Substitutions in an antibody Fv against a bacterial DUF2132 domain-containing protein

Our target is a bacterial DUF2132 domain-containing protein: MSTPQPNNPLHGITLESMLTELVAHYGWARLGELIEIRCFNHDPSIKSSLTFLRRTPWARSQVEALYLQLKRAPAAPSDGKAGFIKPRRG

We start from this antibody Fv: VH: QITLKESGPTLVKPTQTLTLTCTVSGFSLTDYNMHWIRQPPGKALEWLGVIFSDGRKSYNAAFMSRLTITKDNSKNQVVLTMNNMDPVDTATYYCARGSRAIGELEYWGQGTLVTVSS VL: DIQMTQSPSSLSASVGDRVTITCKASQDIVEYLAWYQQKPGKAPKLLIYDADNLHTGVPDRFSGSGYGTDFTFTISSLQPEDIATYFCQQNVVLRYTFGQGTKLEIK

A model of the two together, with the target as the first chain:
């Protein structure tokens, strides 16, 4: 567990929810280009990918890093442009 | 019966572009990923890239500025194009079919030796 | 990139000997390692996938084991037709990488 600085930014976020959101955002094809691991590029599915990622900390770390990058969308346009929704930190 | 065969020039001059064609039979290119691998004489195998069943591509970063892989599913052909050949690119070039589920290279062509020299 | 390092680089053995070759990965590849046999002038032939599964038609004198980073390939009783170079390969991540090979010769 940590904060954005002193806590874990992934607190309360399951690997499954991270992967589901990444797939929804990028699709399997783009996700497999960004993280070129076997389970994203060979007959990908949430189930098979979770099985692999739960066993492989180095691969899981890449997924977590990409997820955090996704949640760190650029700041909303400055001054008076309310309406853009920033990705939430999970 | 599954077969893969590489064809193209066996001698290329430095700076020229190499084009190799892998002709396959016994399976559909829409169902399997196709890889190119090379082996310099007496040296280790070197993965060049893949074209996926859906047409996506991934290349070895060391070659990606001068490497293109394409395919024509209806002609059962996968094509490697490599620009700006150099004598260090002298190698036997193979196409190979990846397994659908596992990603290992199950079937290989015989390979074709490409010599790059003046 | 995941580097694959084989040991030994070359090996001489007699017919009937037990032969062992090792492969080490620079990162954890779980069980996603393949072994190939390459005879002179020929394309590689897949022998073992996922560390310990024999590919179709491969004699049972060939075997593999290992998990994580340390893998072993064994020929239980060397035959004259087993003279070749043997390669390991990780297929867990693109760019696929191969070991440098182990050249096996008969004494």
């Amino acid at each position: 567990m940590s904060t954005p600085q002193p806590n874990n930014p992934l607190h309360g976020i399951t690997l499954e929810s991270m992967l589901t959101e990444l797939v929804a955002h990028y699709g399997w094809a783009r996700l497999g280009e960004l993280i070129e691991i076997r389970c994203f590029n060979h007959d990908p599915s949430i189930k098979s990918s979770l099985t692999f990622l739960r066993r492989t900390p180095w691969a899981r770390s890449q997924v977590e890093a990409l997820y955090l990058q996704l949640k760190r969308a650029p700041a909303a346009p400055s001054d008076g442009k309310a309406g853009f929704i920033k990705p939430r930190r999970g | 019966q599954i077969t893969l065969k590489e064809s193209g020039p066996t001698l290329v001059k430095p700076t020229q572009t190499l084009t190799l064609t892998c002709t396959v039979s016994g399976f559909s290119l829409t169902d399997y990923n196709m890889h190119w691998i090379r082996q310099p004489p007496g040296k280790a195998l070197e993965w060049l890239g893949v074209i996926f069943s859906d047409g996506r591509k991934s290349y070895n970063a060391a070659f990606m500025s001068r490497l293109t892989i394409t395919k024509d599913n209806s002609k059962n052909q996968v094509v490697l194009t490599m620009n700006n050949m150099d004598p260090v690119d002298t190698a036997t070039y193979y196409c190979a079919r990846g397994s659908r589920a596992i990603g290992e290279l199950e079937y290989w062509g015989q390979g074709t030796l490409v010599t790059v020299s003046s | 990139d995941i580097q694959m390092t084989q040991s030994p680089s070359s090996l001489s053995a007699s017919v009937g000997d037990r032969v062992t070759i090792t492969c080490k990965a620079s990162q954890d590849i779980v069980e996603y390692l393949a072994w190939y046999q390459q005879k002179p002038g020929k394309a590689p032939k897949l022998l073992i996938y996922d560390a310990d599964n024999l590919h179709t038609g491969v004699p049972d004198r060939f075997s593999g084991s290992g998990y994580g980073t340390d893998f072993t390939f064994t020929i239980s009783s060397l035959q004259p037709e087993d003279i070749a170079t043997y390669f390991c390969q990780q297929n867990v991540v693109l760019r696929y990488t191969f070991g440098q090979g182990t050249k096996l010769e008969i004494k």

The site combines helices and loops. The light chain meets the target's aromatic Phe52 and Trp58 and the stretch from Glu36 to Arg38, while the heavy chain reaches Glu36, Arg38 and Asn41. Residues are numbered sequentially along each chain. All structures and outcomes here are computed rather than measured, with each predicted complex scored at its interface. We compare each variant with the best design so far, the incumbent.

We begin with heavy-chain F52H in CDR-H2, where phenylalanine rests against target Asn41. The variant is about level with the incumbent by the score, so we keep phenylalanine. Histidine makes the same contact, suggesting that either flat ring can serve.

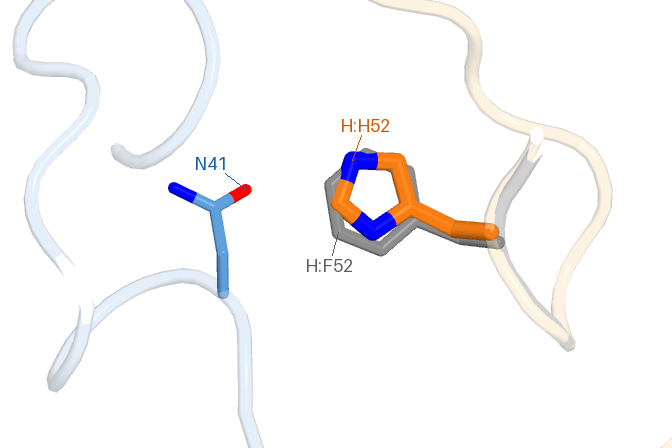
Heavy-chain F52H beside target Asn41, with the old side chain gray, the new one orange and the target blue. The close-ups each come from a single predicted structure, whose polar contacts are dashed; the text follows the consensus of the predictions, so the two can differ.

Next, heavy-chain N33T and R56N come together. Asn33 grazes target His42, and Arg56 hydrogen-bonds to target Asn41. By the score, the pair is far inferior. The complex cannot be modelled reliably, so there are no new contacts to read. Losing arginine's reach may matter, but we cannot separate the substitutions.

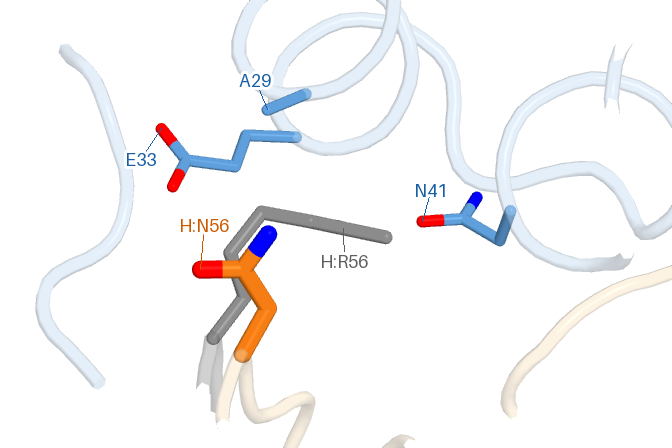
Heavy-chain R56N with target Ala29, Glu33 and Asn41.

In CDR-L3 we combine light-chain V93I and R95P. Val93 lies against target Ile37 and Trp58, while Arg95 has no consistent partner on the target. This variant is superior by the score and becomes the incumbent. Ile93 keeps both contacts and, along with Pro95, meets target Arg89, which also gains a hydrogen bond from the light-chain Leu94 backbone. Isoleucine may fill the hydrophobic patch better, and proline may stiffen the loop, but neither is tested alone.

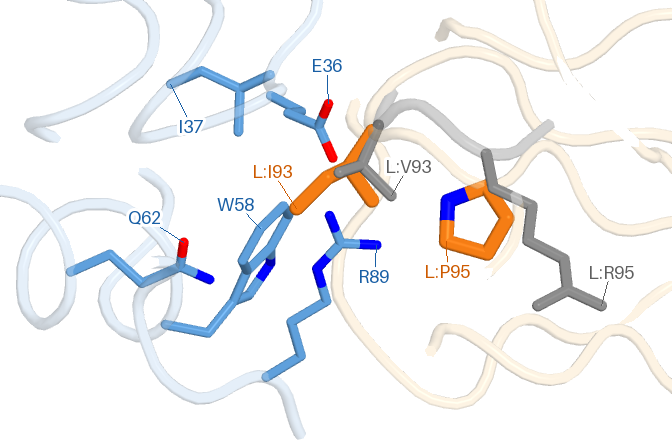
Light-chain V93I and R95P with target Ile37, Trp58 and Arg89.

Now take light-chain V30T in CDR-L1, where valine touches target Phe52. The score rates it superior, and we carry it forward. Threonine touches both Phe52 and Arg55 of the target, although light-chain Tyr67 loses contact with Arg55 and the hydrogen bond to target Arg89 disappears. A valine-like shape bearing a hydroxyl plausibly suits this border between aromatic and charged surface.

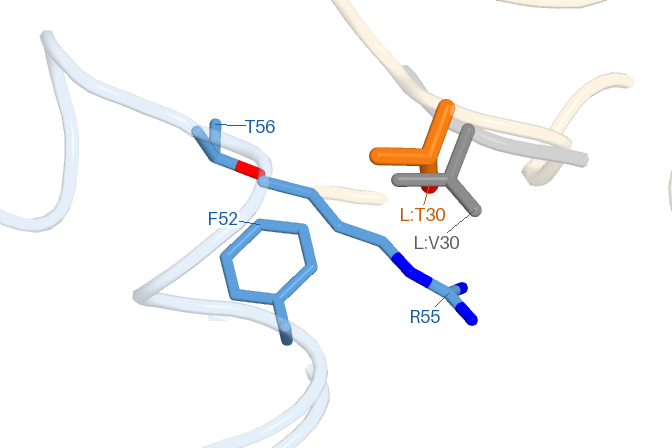
Light-chain V30T with target Phe52, Arg55 and Thr56.

Light-chain L94M replaces a leucine that leans on target Glu36 and hydrogen-bonds to it, backbone to backbone. The score is essentially unchanged, and leucine stays. Methionine preserves both interactions, as we might expect from a similarly sized hydrophobic residue.

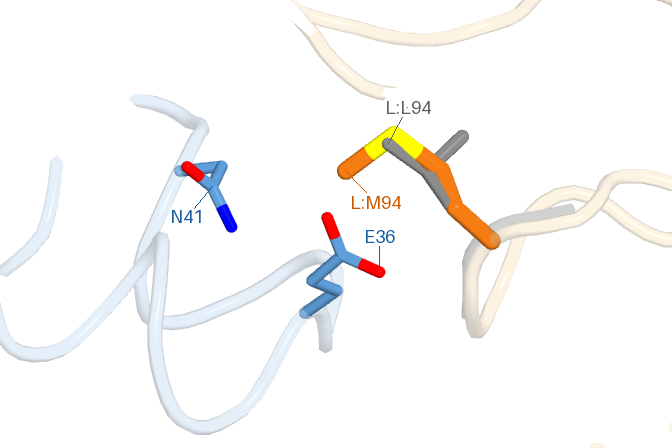
Light-chain L94M with target Glu36 and Asn41.

Back in CDR-H2, heavy-chain S58R replaces a serine hydrogen-bonded to target Glu36. The result is inferior by the score. Yet arginine forms a salt bridge with Glu36, touches Glu33, and hydrogen-bonds to Asn41 and the Gly32 backbone, all on the target. Meanwhile, heavy-chain Arg56 loses its contact with Glu33. Perhaps the neighboring arginines compete for the same surface, offsetting the added contacts.

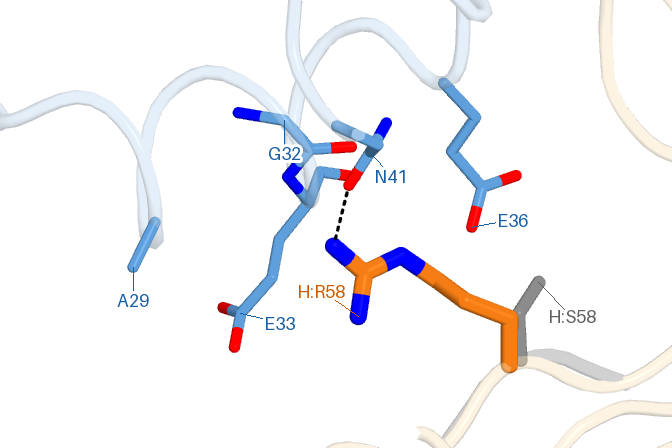
Heavy-chain S58R with target Gly32, Glu33, Glu36 and Asn41.

In CDR-H3, heavy-chain I102T changes a residue that sits against target Arg38 and hydrogen-bonds to it through the backbone. This one is far superior by the score and takes over as incumbent. Threonine keeps both interactions, and heavy-chain Arg56 gains a hydrogen bond to the backbone of target Ala29. A smaller, polar side chain may be a better neighbor for charged Arg38, although the contacts hardly explain so large a gain.

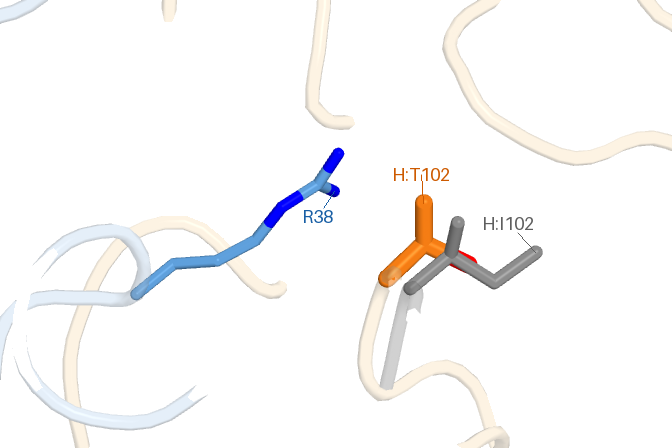
Heavy-chain I102T with target Arg38.

One position along comes heavy-chain G103T, at a glycine that only brushes target His42. By the score, it is inferior. Threonine presses against target Arg38 and His42, while the bond from heavy-chain Arg56 to target Ala29 is lost. The loop may need glycine's small size or backbone freedom.

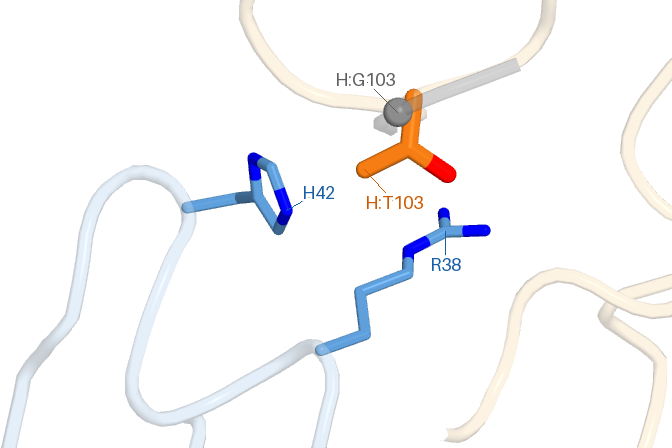
Heavy-chain G103T with target Arg38 and His42.

We then pair heavy-chain A101P with light-chain L94A. Ala101 skims target His42 and Asp43, and Leu94 has its packing and backbone bond with target Glu36. The combination proves far inferior by the score. Pro101 meets Asp43 and Ala94 retains both Glu36 interactions, but hydrogen bonds vanish between heavy-chain Arg56 and target Ala29, and between the heavy-chain Arg100 backbone and target His42. Proline could distort CDR-H3, or alanine could be too small; this variant cannot tell us which.

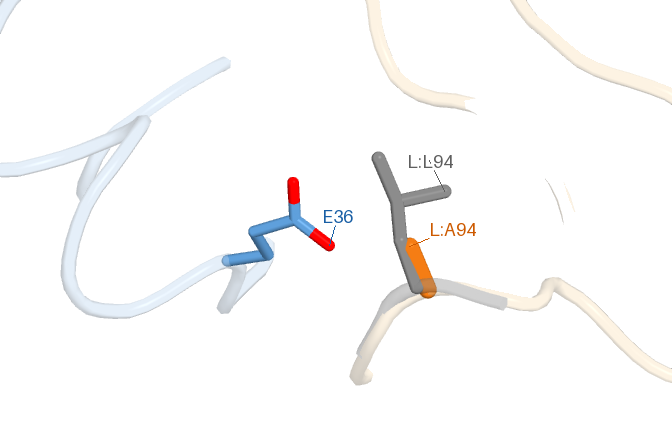
Light-chain L94A with target Glu36.

Another pair is heavy-chain T102I with light-chain Y32F. Thr102 contacts target Arg38 through packing and a backbone hydrogen bond, and Tyr32 lies against target Arg38 and Phe52. The score places this variant far inferior to the incumbent. Phe32 keeps the ring's contacts, but Ile102 lacks the backbone bond, and heavy-chain Arg56 loses its bond to target Ala29. Undoing the earlier threonine substitution could account for the drop, so the value of the tyrosine hydroxyl remains open.

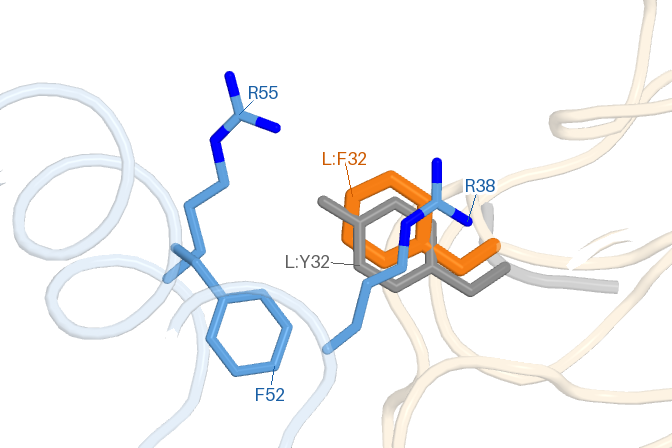
Light-chain Y32F with target Arg38, Phe52 and Arg55.

Consider light-chain V92W. Valine nestles against target Phe52 and Trp58, while its backbone hydrogen-bonds to that of target Arg38. Tryptophan is far inferior by the score, and the prediction yields no trustworthy placement of the antibody. Its large ring probably cannot fit where the backbones approach so closely.

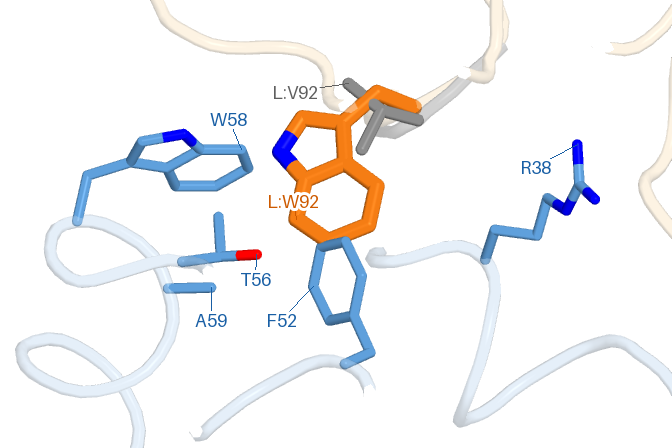
Light-chain V92W, overlaid on the earlier design's pose, with target Arg38, Phe52 and Trp58.

Heavy-chain S58R returns, now alongside heavy-chain Thr102, again replacing the serine bonded to target Glu36. Here it is far inferior by the score. Arginine touches target Glu33 and hydrogen-bonds to Asn41 and the Ala29 backbone. Heavy-chain Arg56 loses those very interactions and bonds to the Asn41 backbone instead. Heavy-chain Phe52 and light-chain Tyr96 gain contacts with target His42, but displacing Arg56 seems to cost more than they return.

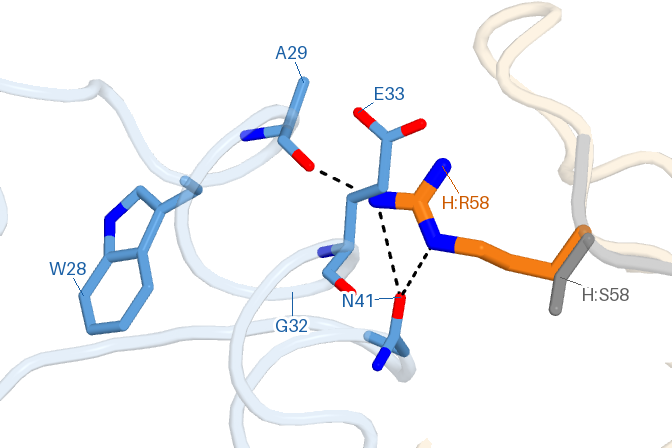
Heavy-chain S58R, with the old binder overlaid on the new pose, near target Ala29, Glu33 and Asn41.

Light-chain V92D puts aspartate in place of the valine that touches target Phe52 and Trp58 and pairs with the Arg38 backbone. By the score, the variant is far inferior, and how it would sit on the target is uncertain. Burying a charge against aromatic rings is likely costly. Taken with the tryptophan result, this suggests that both size and hydrophobicity matter here.

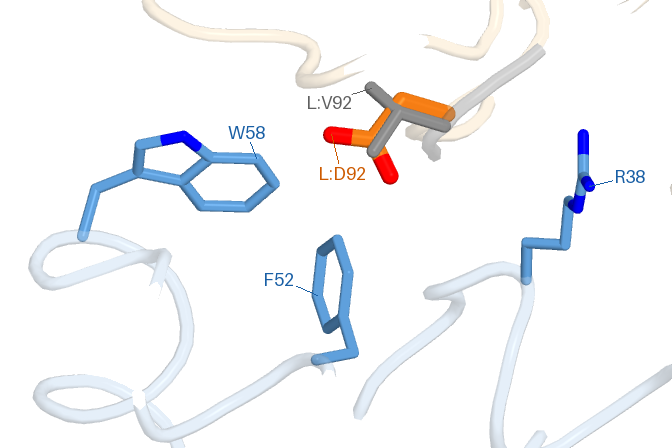
Light-chain V92D, overlaid on the earlier design's pose, with target Arg38, Phe52 and Trp58.

In CDR-L1, light-chain D28E lengthens a residue whose backbone hydrogen-bonds to target Trp58. It roughly ties by the score, so aspartate remains. Glutamate keeps the bond and also reaches target Thr56. Presumably the backbone does the important work.

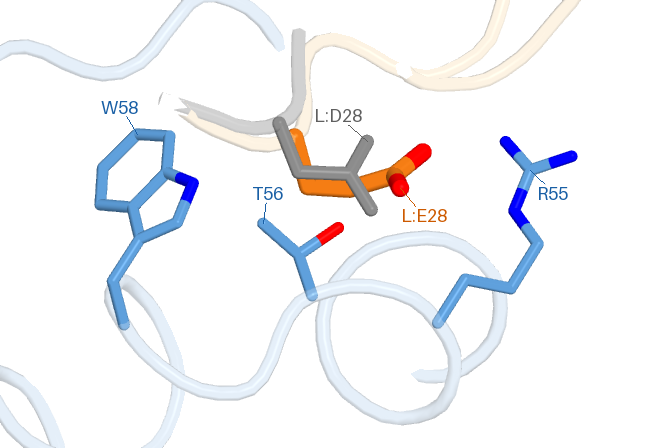
Light-chain D28E with target Arg55, Thr56 and Trp58.

Heavy-chain G103D revisits the glycine in faint contact with target His42. It comes out inferior by the score. Aspartate rests on His42, heavy-chain Glu104 gains a salt bridge with target Arg38, and light-chain Ile93 touches target Arg89. However, heavy-chain Arg56 and Arg100 lose their hydrogen bonds to target Ala29 and His42, respectively. As with threonine, adding a side chain may shift how the heavy chain sits.

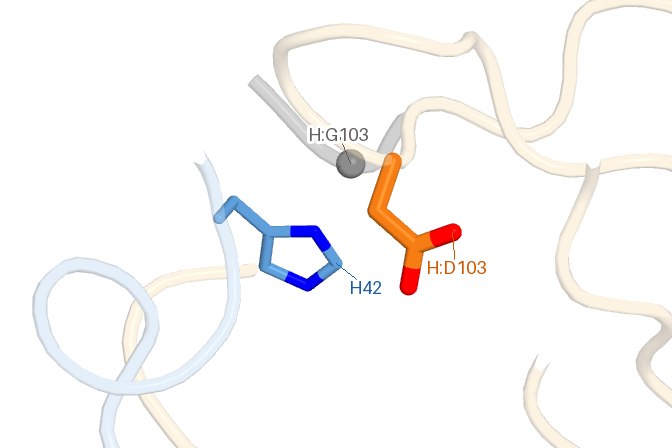
Heavy-chain G103D with target His42.

Heavy-chain D54I changes a CDR-H2 residue that scarcely reaches target Ala29. The score is about the same, and the incumbent stands. Isoleucine's contact is just as slight, while heavy-chain Arg56 trades its Ala29 contacts for a salt bridge with target Glu36. Position 54 appears peripheral, and the Ala29 bond seems replaceable.

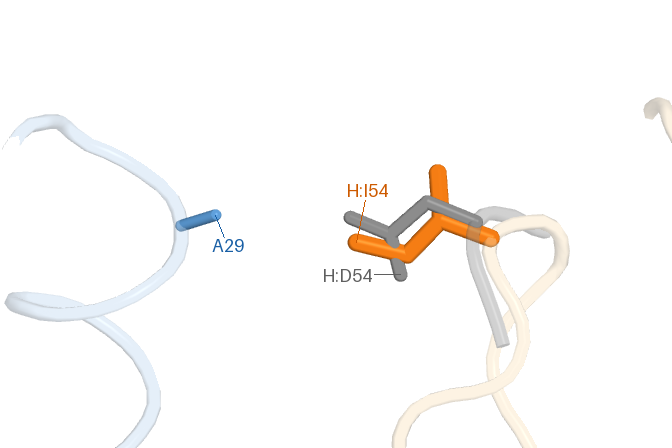
Heavy-chain D54I with target Ala29.

The best design overall carries heavy-chain I102T and light-chain V30T, V93I and R95P. It is far superior to the start by the score, with a confidently predicted interface. Here is its sequence: VH: QITLKESGPTLVKPTQTLTLTCTVSGFSLTDYNMHWIRQPPGKALEWLGVIFSDGRKSYNAAFMSRLTITKDNSKNQVVLTMNNMDPVDTATYYCARGSRATGELEYWGQGTLVTVSS VL: DIQMTQSPSSLSASVGDRVTITCKASQDITEYLAWYQQKPGKAPKLLIYDADNLHTGVPDRFSGSGYGTDFTFTISSLQPEDIATYFCQQNVILPYTFGQGTKLEIK

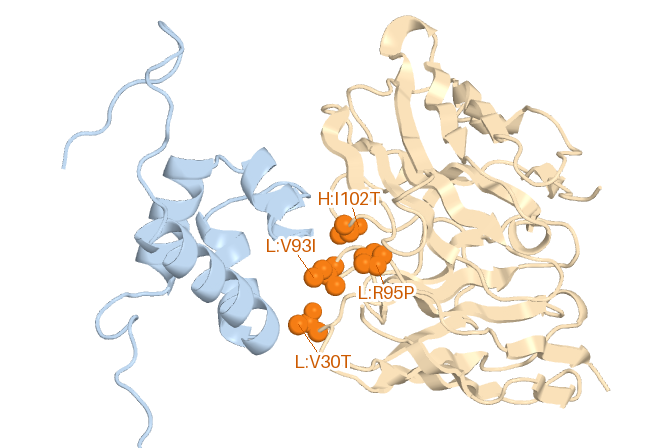
The final complex, with the target pale blue, the binder pale orange and side chains that differ from the start as orange spheres.

So what does this target want from a binder? The predictions favor a CDR-L3 whose backbone, at light-chain positions 92 and 94, pairs with that of target Arg38 and Glu36. They favor compact, hydrophobic light-chain Val92 against target Phe52 and Trp58, and light-chain Ile93, accompanied by Pro95, against target Ile37 and Trp58. Leucine or methionine serves at light-chain 94. At the edge of this patch, small, polar light-chain Thr30 meets target Arg55, which also forms a salt bridge with light-chain Glu31.

Around target Arg38, the favored design places an acid, an amide and an aromatic ring, light-chain Asp50, Asn91 and Tyr32, with threonine preferred over isoleucine at heavy-chain 102. It keeps a flat ring at heavy-chain 52 against target Asn41, long heavy-chain Arg56 across target Ala29, Glu33 and Asn41, and small heavy-chain Ser58 bonded to target Glu36.

The predictions argue against bulk or negative charge at light-chain 92, arginine at heavy-chain 58, and replacing heavy-chain Gly103. At those heavy-chain positions, new contacts come with the loss of existing ones, so judge a substitution by what happens across the whole interface.